A glycine sits partway along a helix of the target, a YbaB/EbfC DNA-binding family protein, leaving a low spot among alanines and leucines. Beside that helix runs an exposed strand edge.

The target sequence: MYGNTPFGEESTTAELTPDQRKLLRRELSSVAARTRELLPGEFVVGSEITTGVDGPRATVAVQPPVGAVVSADYAVDGEVDIDETEREDLAVGLAASAALQVKEAMHDDRSPTAR

The starting design, a 75-residue minibinder: DFLRRLREILRLFARRVRPRRRRPRARIRFRARSRRGREYELGYDEDGELYVVFDDDDEDDEEAFEDFLEDLLDF

Here is the predicted structure of the unmutated complex.
């Protein structure tokens, strides 16, 4: 009929279940949204889940209007829940990292002709 | 307004970040594509704290952190 089921859960490097992926994507979107709220609208914020060599990877990234892309990457090592406090601290750290890229780019832009 | 908001973000970060003597196990690392400036690592450790670690061990970590904060807030 429909089985779902299974056998034992060996989560050593297992792929995310569909439910875990959905939860993680929702939480990453929440981090991205908070990061977007902290930053001016010129910053572009996005998130994704990819498959890396060590298993699933979750990424939230920010493209500043000038300067390099910043990303926050974490390995999903069986924990797929990012609580609300963690989401806030992640958003603050990511927004600050993106702001530093603007600062660095403005600094570099003022000295490119120093040859 | 744009720069004011960035300064506010950096100020919030400065209140939360802690210097660490050794690189902790990071749950999150913040990665940038730039290769300039002071050598340091920003991250978020497994205890839920934002951290910075400096690679220059000729200096006191407290002095390096104070310089980092001054540079961070001089925006």
């Amino acid at each position: 009929m429909y089985g779902n089921t299974p056998f034992g859960e060996e989560s050593t490097t297992a792929e995310l279940t569909p439910d875990q992926r959905k939860l993680l994507r929702r939480e990453l979107s929440s981090v991205a949204a908070r990061t977007r709220e902290l930053l001016p609208g010129e910053f572009v914020v996005g998130s994704e889940i990819t498959t890396g060599v060590d298993g699933p990877r979750a990424t939230v990234a920010v493209q500043p209007p000038v300067g390099a892309v910043v990303s926050a990457d974490y390995a999903v090592d069986g924990e797929v829940d990012i609580d609300e406090t963690e989401r806030e601290d992640l958003a603050v750290g990511l927004a600050a990292s993106a702001a530093l890229q603007v600062k660095e780019a403005m600094h570099d832009d003022r000295s490119p002709t120093a040859r | 307004d744009f720069l004011r908001r960035l300064r506010e973000i950096l100020r919030l970060f400065a209140r939360r970040v802690r210097p660490r003597r050794r690189r902790p196990r990071a749950r999150i690392r913040f990665r940038a594509r730039s290769r300039r400036g002071r050598e340091y690592e920003l991250g978020y450790d497994e205890d839920g704290e934002l951290y910075v670690v400096f690679d220059d061990d000729d200096e006191d970590d407290e002095e390096a952190f104070e310089d980092f904060l001054e540079d961070l807030l001089d925006f």

Nothing here has been made or tested; structures and binding effects alike are computed. Each round makes one or more replacements in the incumbent, the best binder so far.

Q: Does Leu72 to Ile favour or disfavour binding?

A: It is predicted to disfavour it. Either side chain, on the binder's second helix, rests against target Leu100, so the contacts offer no explanation. Isoleucine's branching near the backbone may suit a helix less well.

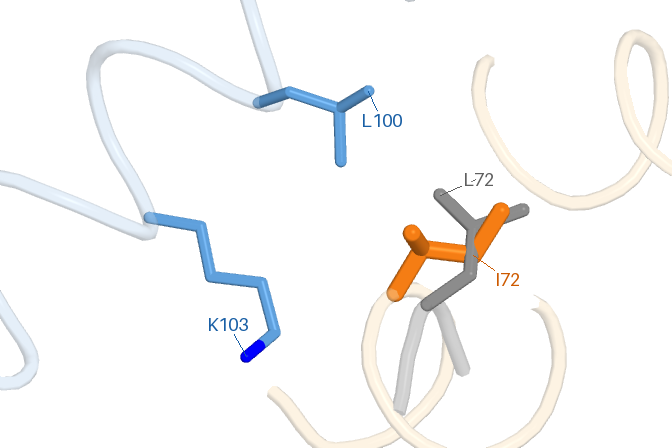
Leu72 to Ile near target Leu100 and Lys103, with the old side chain grey, the new one orange and target residues blue. In every panel, a dashed line is a polar contact in that particular model; a bond that most other predictions lack is treated as absent in the text.

Q: Are Arg36 to Leu and Leu50 to Thr together enhancing, neutral or detrimental?

A: Detrimental to predicted affinity. Binder loop position 36 loses its salt bridge to target Asp108, and strand position 50 leaves target Gly93. Two backbone hydrogen bonds to the target's strand also disappear. Neither replacement can be blamed alone.

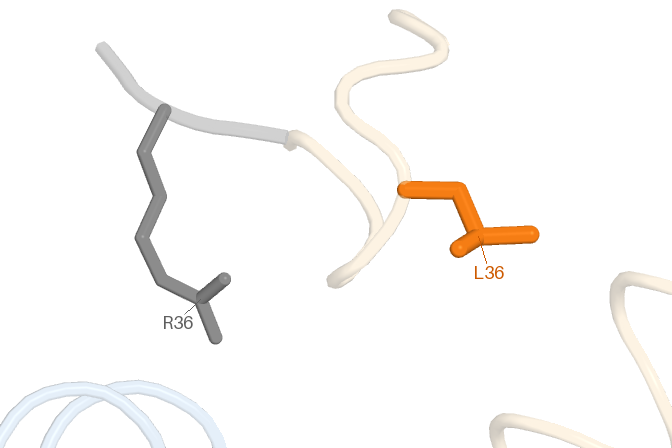
Arg36 to Leu, with the old binder laid onto the new pose.

Q: What should we expect from Phe13 to Met?

A: Weaker binding, by prediction. On the binder's first helix, the ring covers target Gly93 and Ala96, whereas methionine reaches only Ala96. Binder Arg31 also loses its backbone bond to target Ser71, so the cost may not be local.

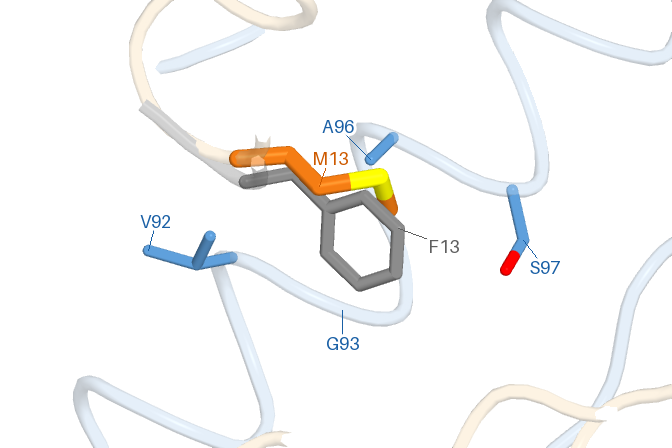
Phe13 to Met beside target Val92, Gly93, Ala96 and Ser97.

Q: Is binding favoured or disfavoured by Arg16 to Glu?

A: Neither, as modelled, so the incumbent stays. Reversing this first-helix charge removes a salt bridge to target Asp89, which suggests the pair contributes little.

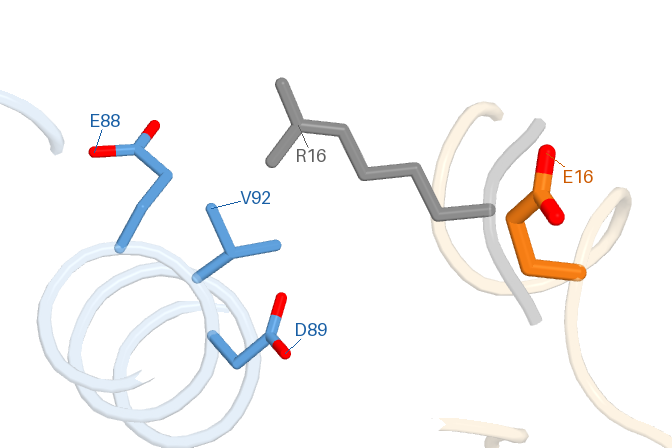
Arg16 to Glu near target Glu88, Asp89 and Val92.

Q: How would you classify Arg27 to His?

A: Detrimental, in the computation. This residue on the binder's first strand trades a salt bridge with target Glu86 for contact with target Tyr74 and a backbone bond to target Ala75. A shorter, mostly neutral side chain probably suits this acidic corner less.

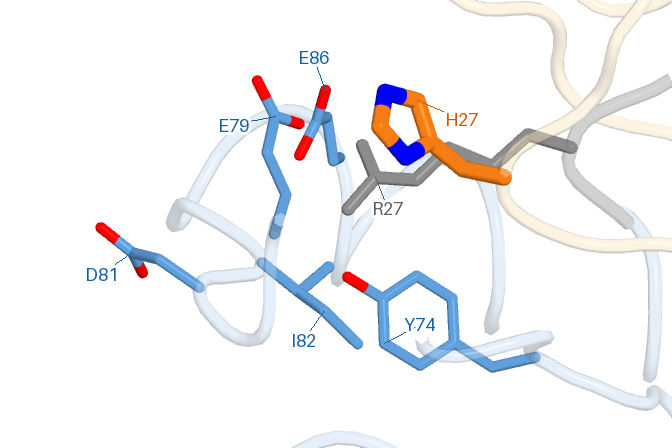
Arg27 to His among target Tyr74, Glu79, Asp81 and Glu86.

Q: What might Leu72 to Met do to binding strength?

A: Probably nothing, the prediction says, and leucine stays. Methionine keeps the contact with target Leu100. Like leucine it is comfortable in helices, which fits the reading of the isoleucine result.

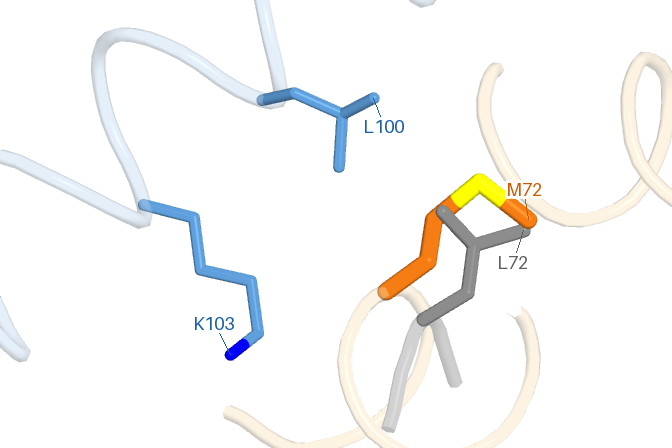
Leu72 to Met beside target Leu100 and Lys103.

Q: Do Phe30 to Leu and Arg36 to Thr favour or disfavour binding?

A: They disfavour modelled binding. On the binder's first strand, leucine still meets target Ala72, Gly93 and Leu94, while threonine in the loop gives up the bridge to target Asp108. Either the smaller hydrophobic surface or the missing charge could be responsible.

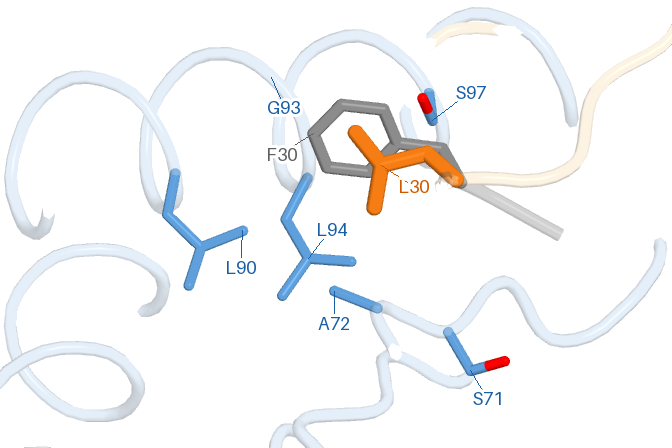
Phe30 to Leu against target Ala72, Leu90, Gly93 and Leu94.

Q: Arg33 to Pro with Val52 to Ile: enhancing, neutral or detrimental?

A: Enhancing, by prediction, and both enter the incumbent. Proline keeps the binder loop against target Ala68 and adds a backbone hydrogen bond to target Gln101, while binder Ala32 gains target Val70. Strand position 52 has no lasting target contact either way. A stiffer loop or better internal packing may help, but the two are not separated.

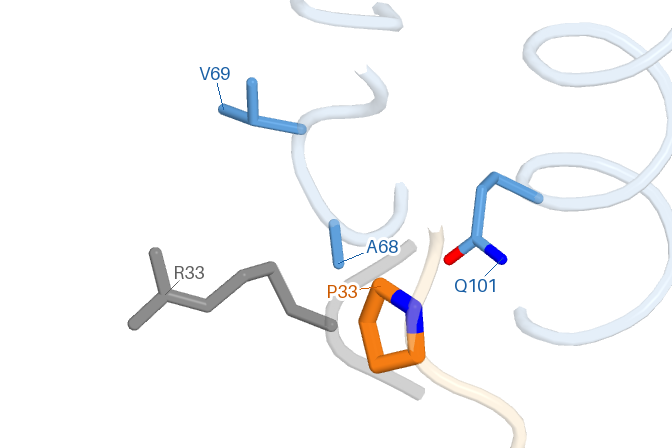
Arg33 to Pro near target Ala68, Val69 and Gln101.

Q: What would you expect of Arg16 to Pro plus Arg29 to Met?

A: Much weaker predicted binding, with no reliable placement of the binder. Previously, position 16 paired with target Asp89 and position 29 bonded backbone to backbone with target Asp73. Since glutamate is tolerated at 16, proline disrupting the helix is a plausible cause, though methionine may contribute.

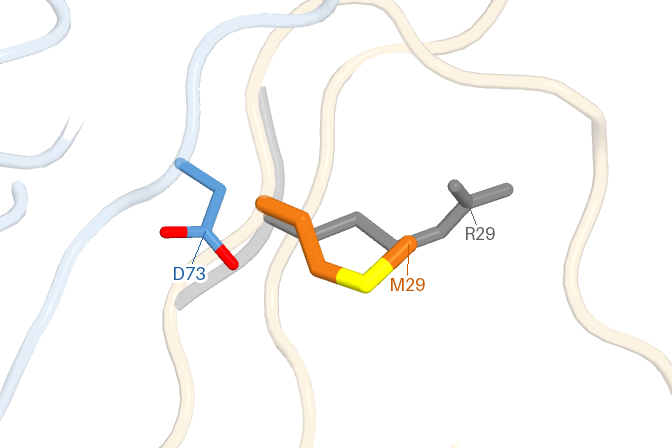
Arg29 to Met beside target Asp73.

Q: Is binding favoured or disfavoured by Leu6 to Tyr with Ile28 to Arg?

A: Strongly disfavoured, as computed. On the binder's first helix, tyrosine keeps target Phe43, Ala99 and Val102 but loses Pro40. On its first strand, arginine keeps target Tyr74 but loses Leu90. Added bulk and charge probably fit these hydrophobic patches poorly.

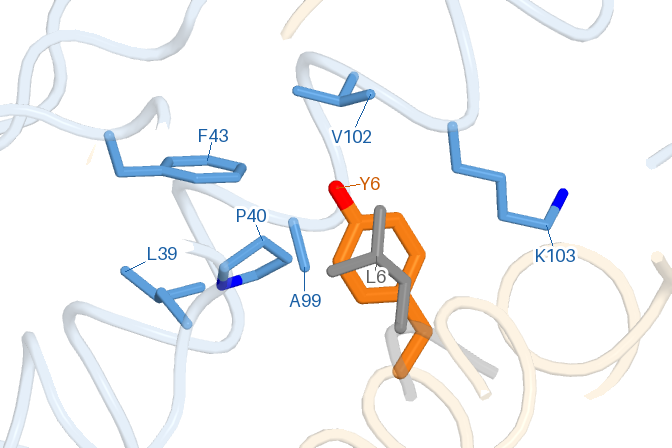
Leu6 to Tyr among target Pro40, Phe43, Ala99 and Val102.

Q: How does Phe13 to Val rate for affinity?

A: Neutral in the model, so phenylalanine stays. In this incumbent the ring touches target Ala96 and Leu100; valine keeps only Ala96. The ring therefore seems dispensable here, and the contacts do not explain why methionine fares worse in the earlier design.

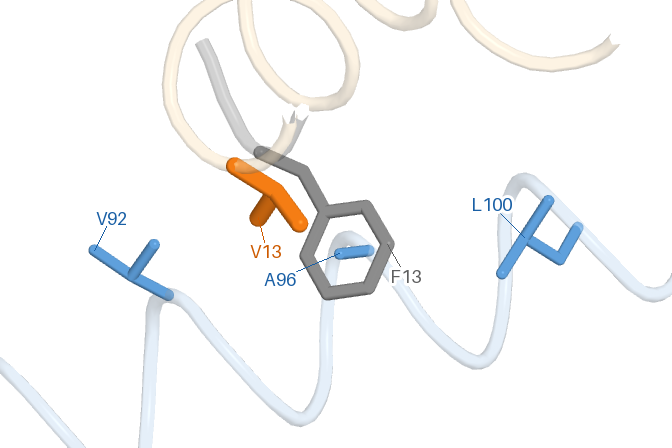
Phe13 to Val near target Val92, Ala96 and Leu100.

Q: What, if anything, should Arg5 to Leu do?

A: It is expected to weaken binding greatly. From the binder's first helix, arginine hydrogen-bonds to the backbone of target Glu37, Leu38 and Leu39, where a helix ends. Leucine retains contact with target Pro40 but its side chain cannot donate hydrogen bonds, which likely explains the drop.

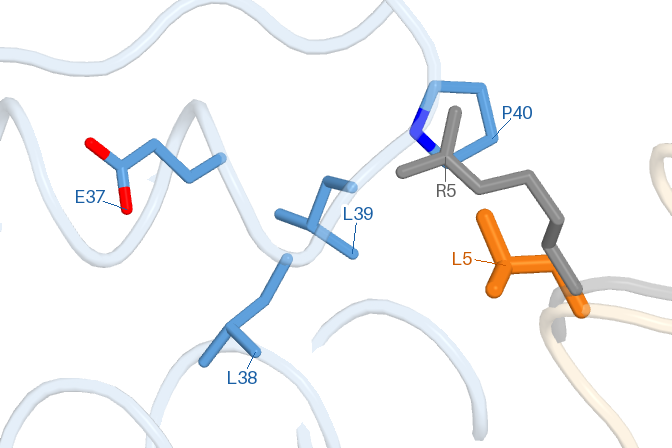
Arg5 to Leu beside target Glu37, Leu38, Leu39 and Pro40.

Q: Do Leu3 to Met and Arg27 to His help or hinder binding?

A: They hinder it severely, by prediction. First-helix position 3 still touches target Met106. Histidine swaps the salt bridge with target Glu86 for a hydrogen bond and loses bonds to target Tyr74 and Ala75. That echoes its earlier setback, although methionine's share is unknown.

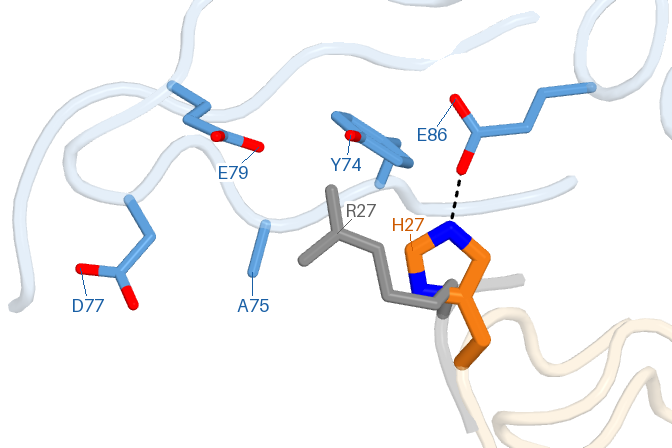
Arg27 to His near target Tyr74, Ala75, Glu79 and Glu86.

Q: Is Leu6 to Ile with Ile28 to Arg enhancing, neutral or detrimental?

A: Detrimental to computed affinity. Isoleucine at 6 loses target Val102. Arginine at 28 keeps target Tyr74 and Leu90, adding Ile82 and a salt bridge to Glu86. Those gains apparently cannot offset a poorer fit at 6 or the cost of burying a charge.

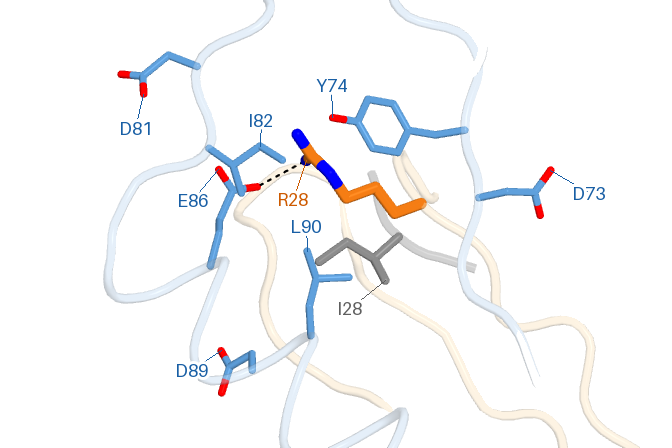
Ile28 to Arg among target Tyr74, Ile82, Glu86 and Leu90.

Q: What is Leu10 to Tyr likely to do?

A: Weaken binding, according to the model. This first-helix leucine lies against target Ala99 and Leu100. Tyrosine gains a hydrogen bond to the Ala99 backbone but leaves Leu100, and binder Asp71 and Phe75 lose interactions with target Lys103. The larger ring may nudge its neighbours aside.

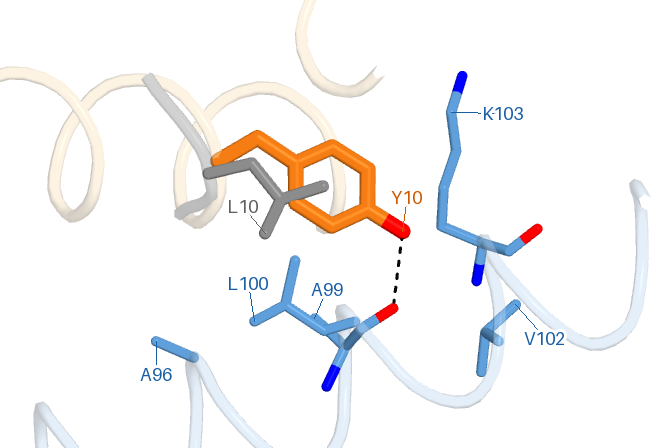
Leu10 to Tyr near target Ala96, Ala99, Leu100 and Lys103.

Q: Do Ile9 to Asn and Phe75 to Met favour or disfavour binding?

A: They are predicted to disfavour it sharply. First-helix position 9 leaves target Ala95 and Ala96 and only grazes Leu38. The binder's last residue loses target Met106 and scarcely reaches Lys103. Lost hydrophobic cover at either site could account for this.

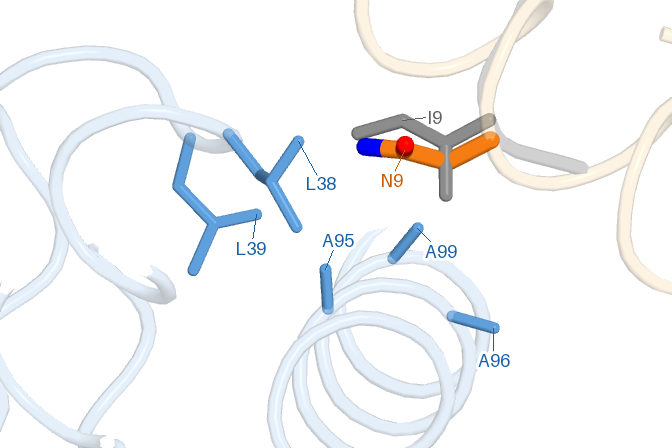
Ile9 to Asn near target Leu38, Leu39, Ala95 and Ala96.

Q: How would you classify Tyr44 to Ile?

A: Enhancing, as modelled, and it joins the incumbent. On the binder's second strand, tyrosine touches target Asp89 and hydrogen-bonds to its backbone. Isoleucine gives up that bond but contacts both Asp89 and Leu90, suggesting that compact hydrophobic packing is worth more here.

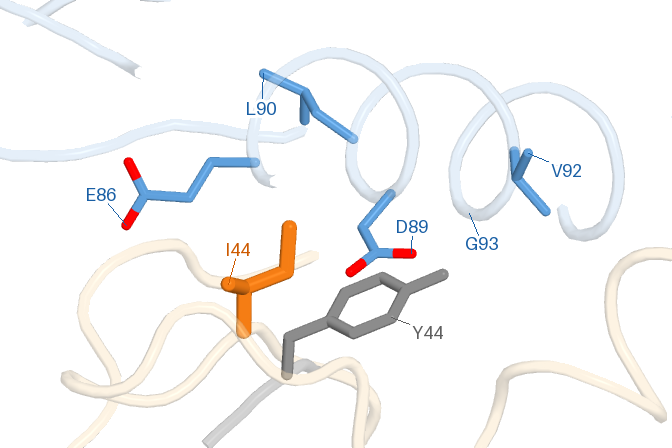
Tyr44 to Ile beside target Glu86, Asp89, Leu90 and Gly93.

Q: What would Pro19 to Leu with Asp74 to Asn do to binding?

A: Probably nothing, by prediction, and neither is kept. Both lie in binder loops. Position 19 makes no persistent target contact, and position 74 loses only a glancing touch on target Lys103.

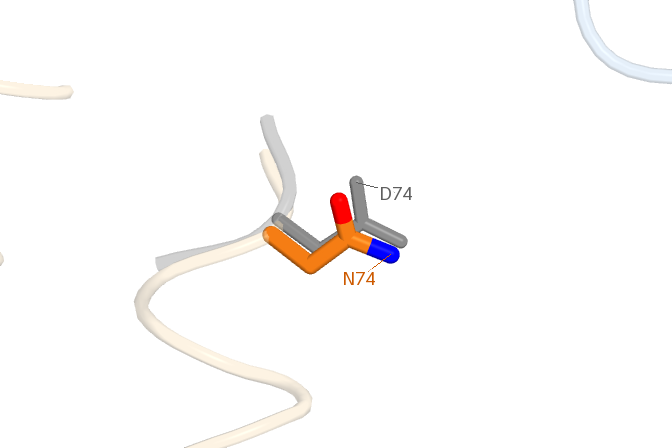
Asp74 to Asn, with no target residue near enough to draw.

The best design carries Arg33 to Pro, Tyr44 to Ile and Val52 to Ile. Its modelled interface is confident, and its predicted binding is far better than the start's.

Its sequence: DFLRRLREILRLFARRVRPRRRRPRARIRFRAPSRRGREYELGIDEDGELYIVFDDDDEDDEEAFEDFLEDLLDF

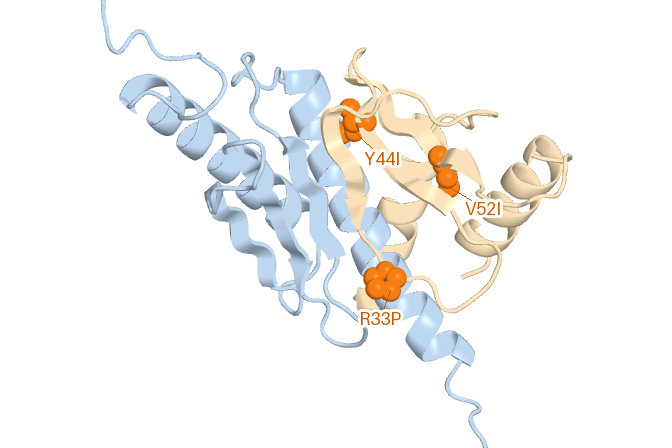
The final complex, with the target pale blue, the binder pale orange and the changed side chains as orange spheres.

For this target, the predictions favour a binder helix with a hydrophobic face, here including Leu6, Ile9 and Leu10, laid over the target's Ala95 to Val102 stretch. Binder Arg5 supplies hydrogen bonds to the target backbone around Glu37. Alongside, binder positions 29 and 31 pair with the target's strand, hydrophobic Ile28 and Phe30 cover its adjoining surface, and Arg27 presents a positive charge to target Glu86.

They also favour isoleucine at binder position 44, leucine or methionine at 72, and Pro33 together with Ile52. The salt bridge from binder position 16 appears optional. They argue against leucine at 5, tyrosine at 10, methionine at 13, histidine at 27 and isoleucine at 72. On the weaker evidence of paired replacements, they also discourage proline within the first helix, polar or charged residues at 9 and 28, and giving up Leu6 or Arg36.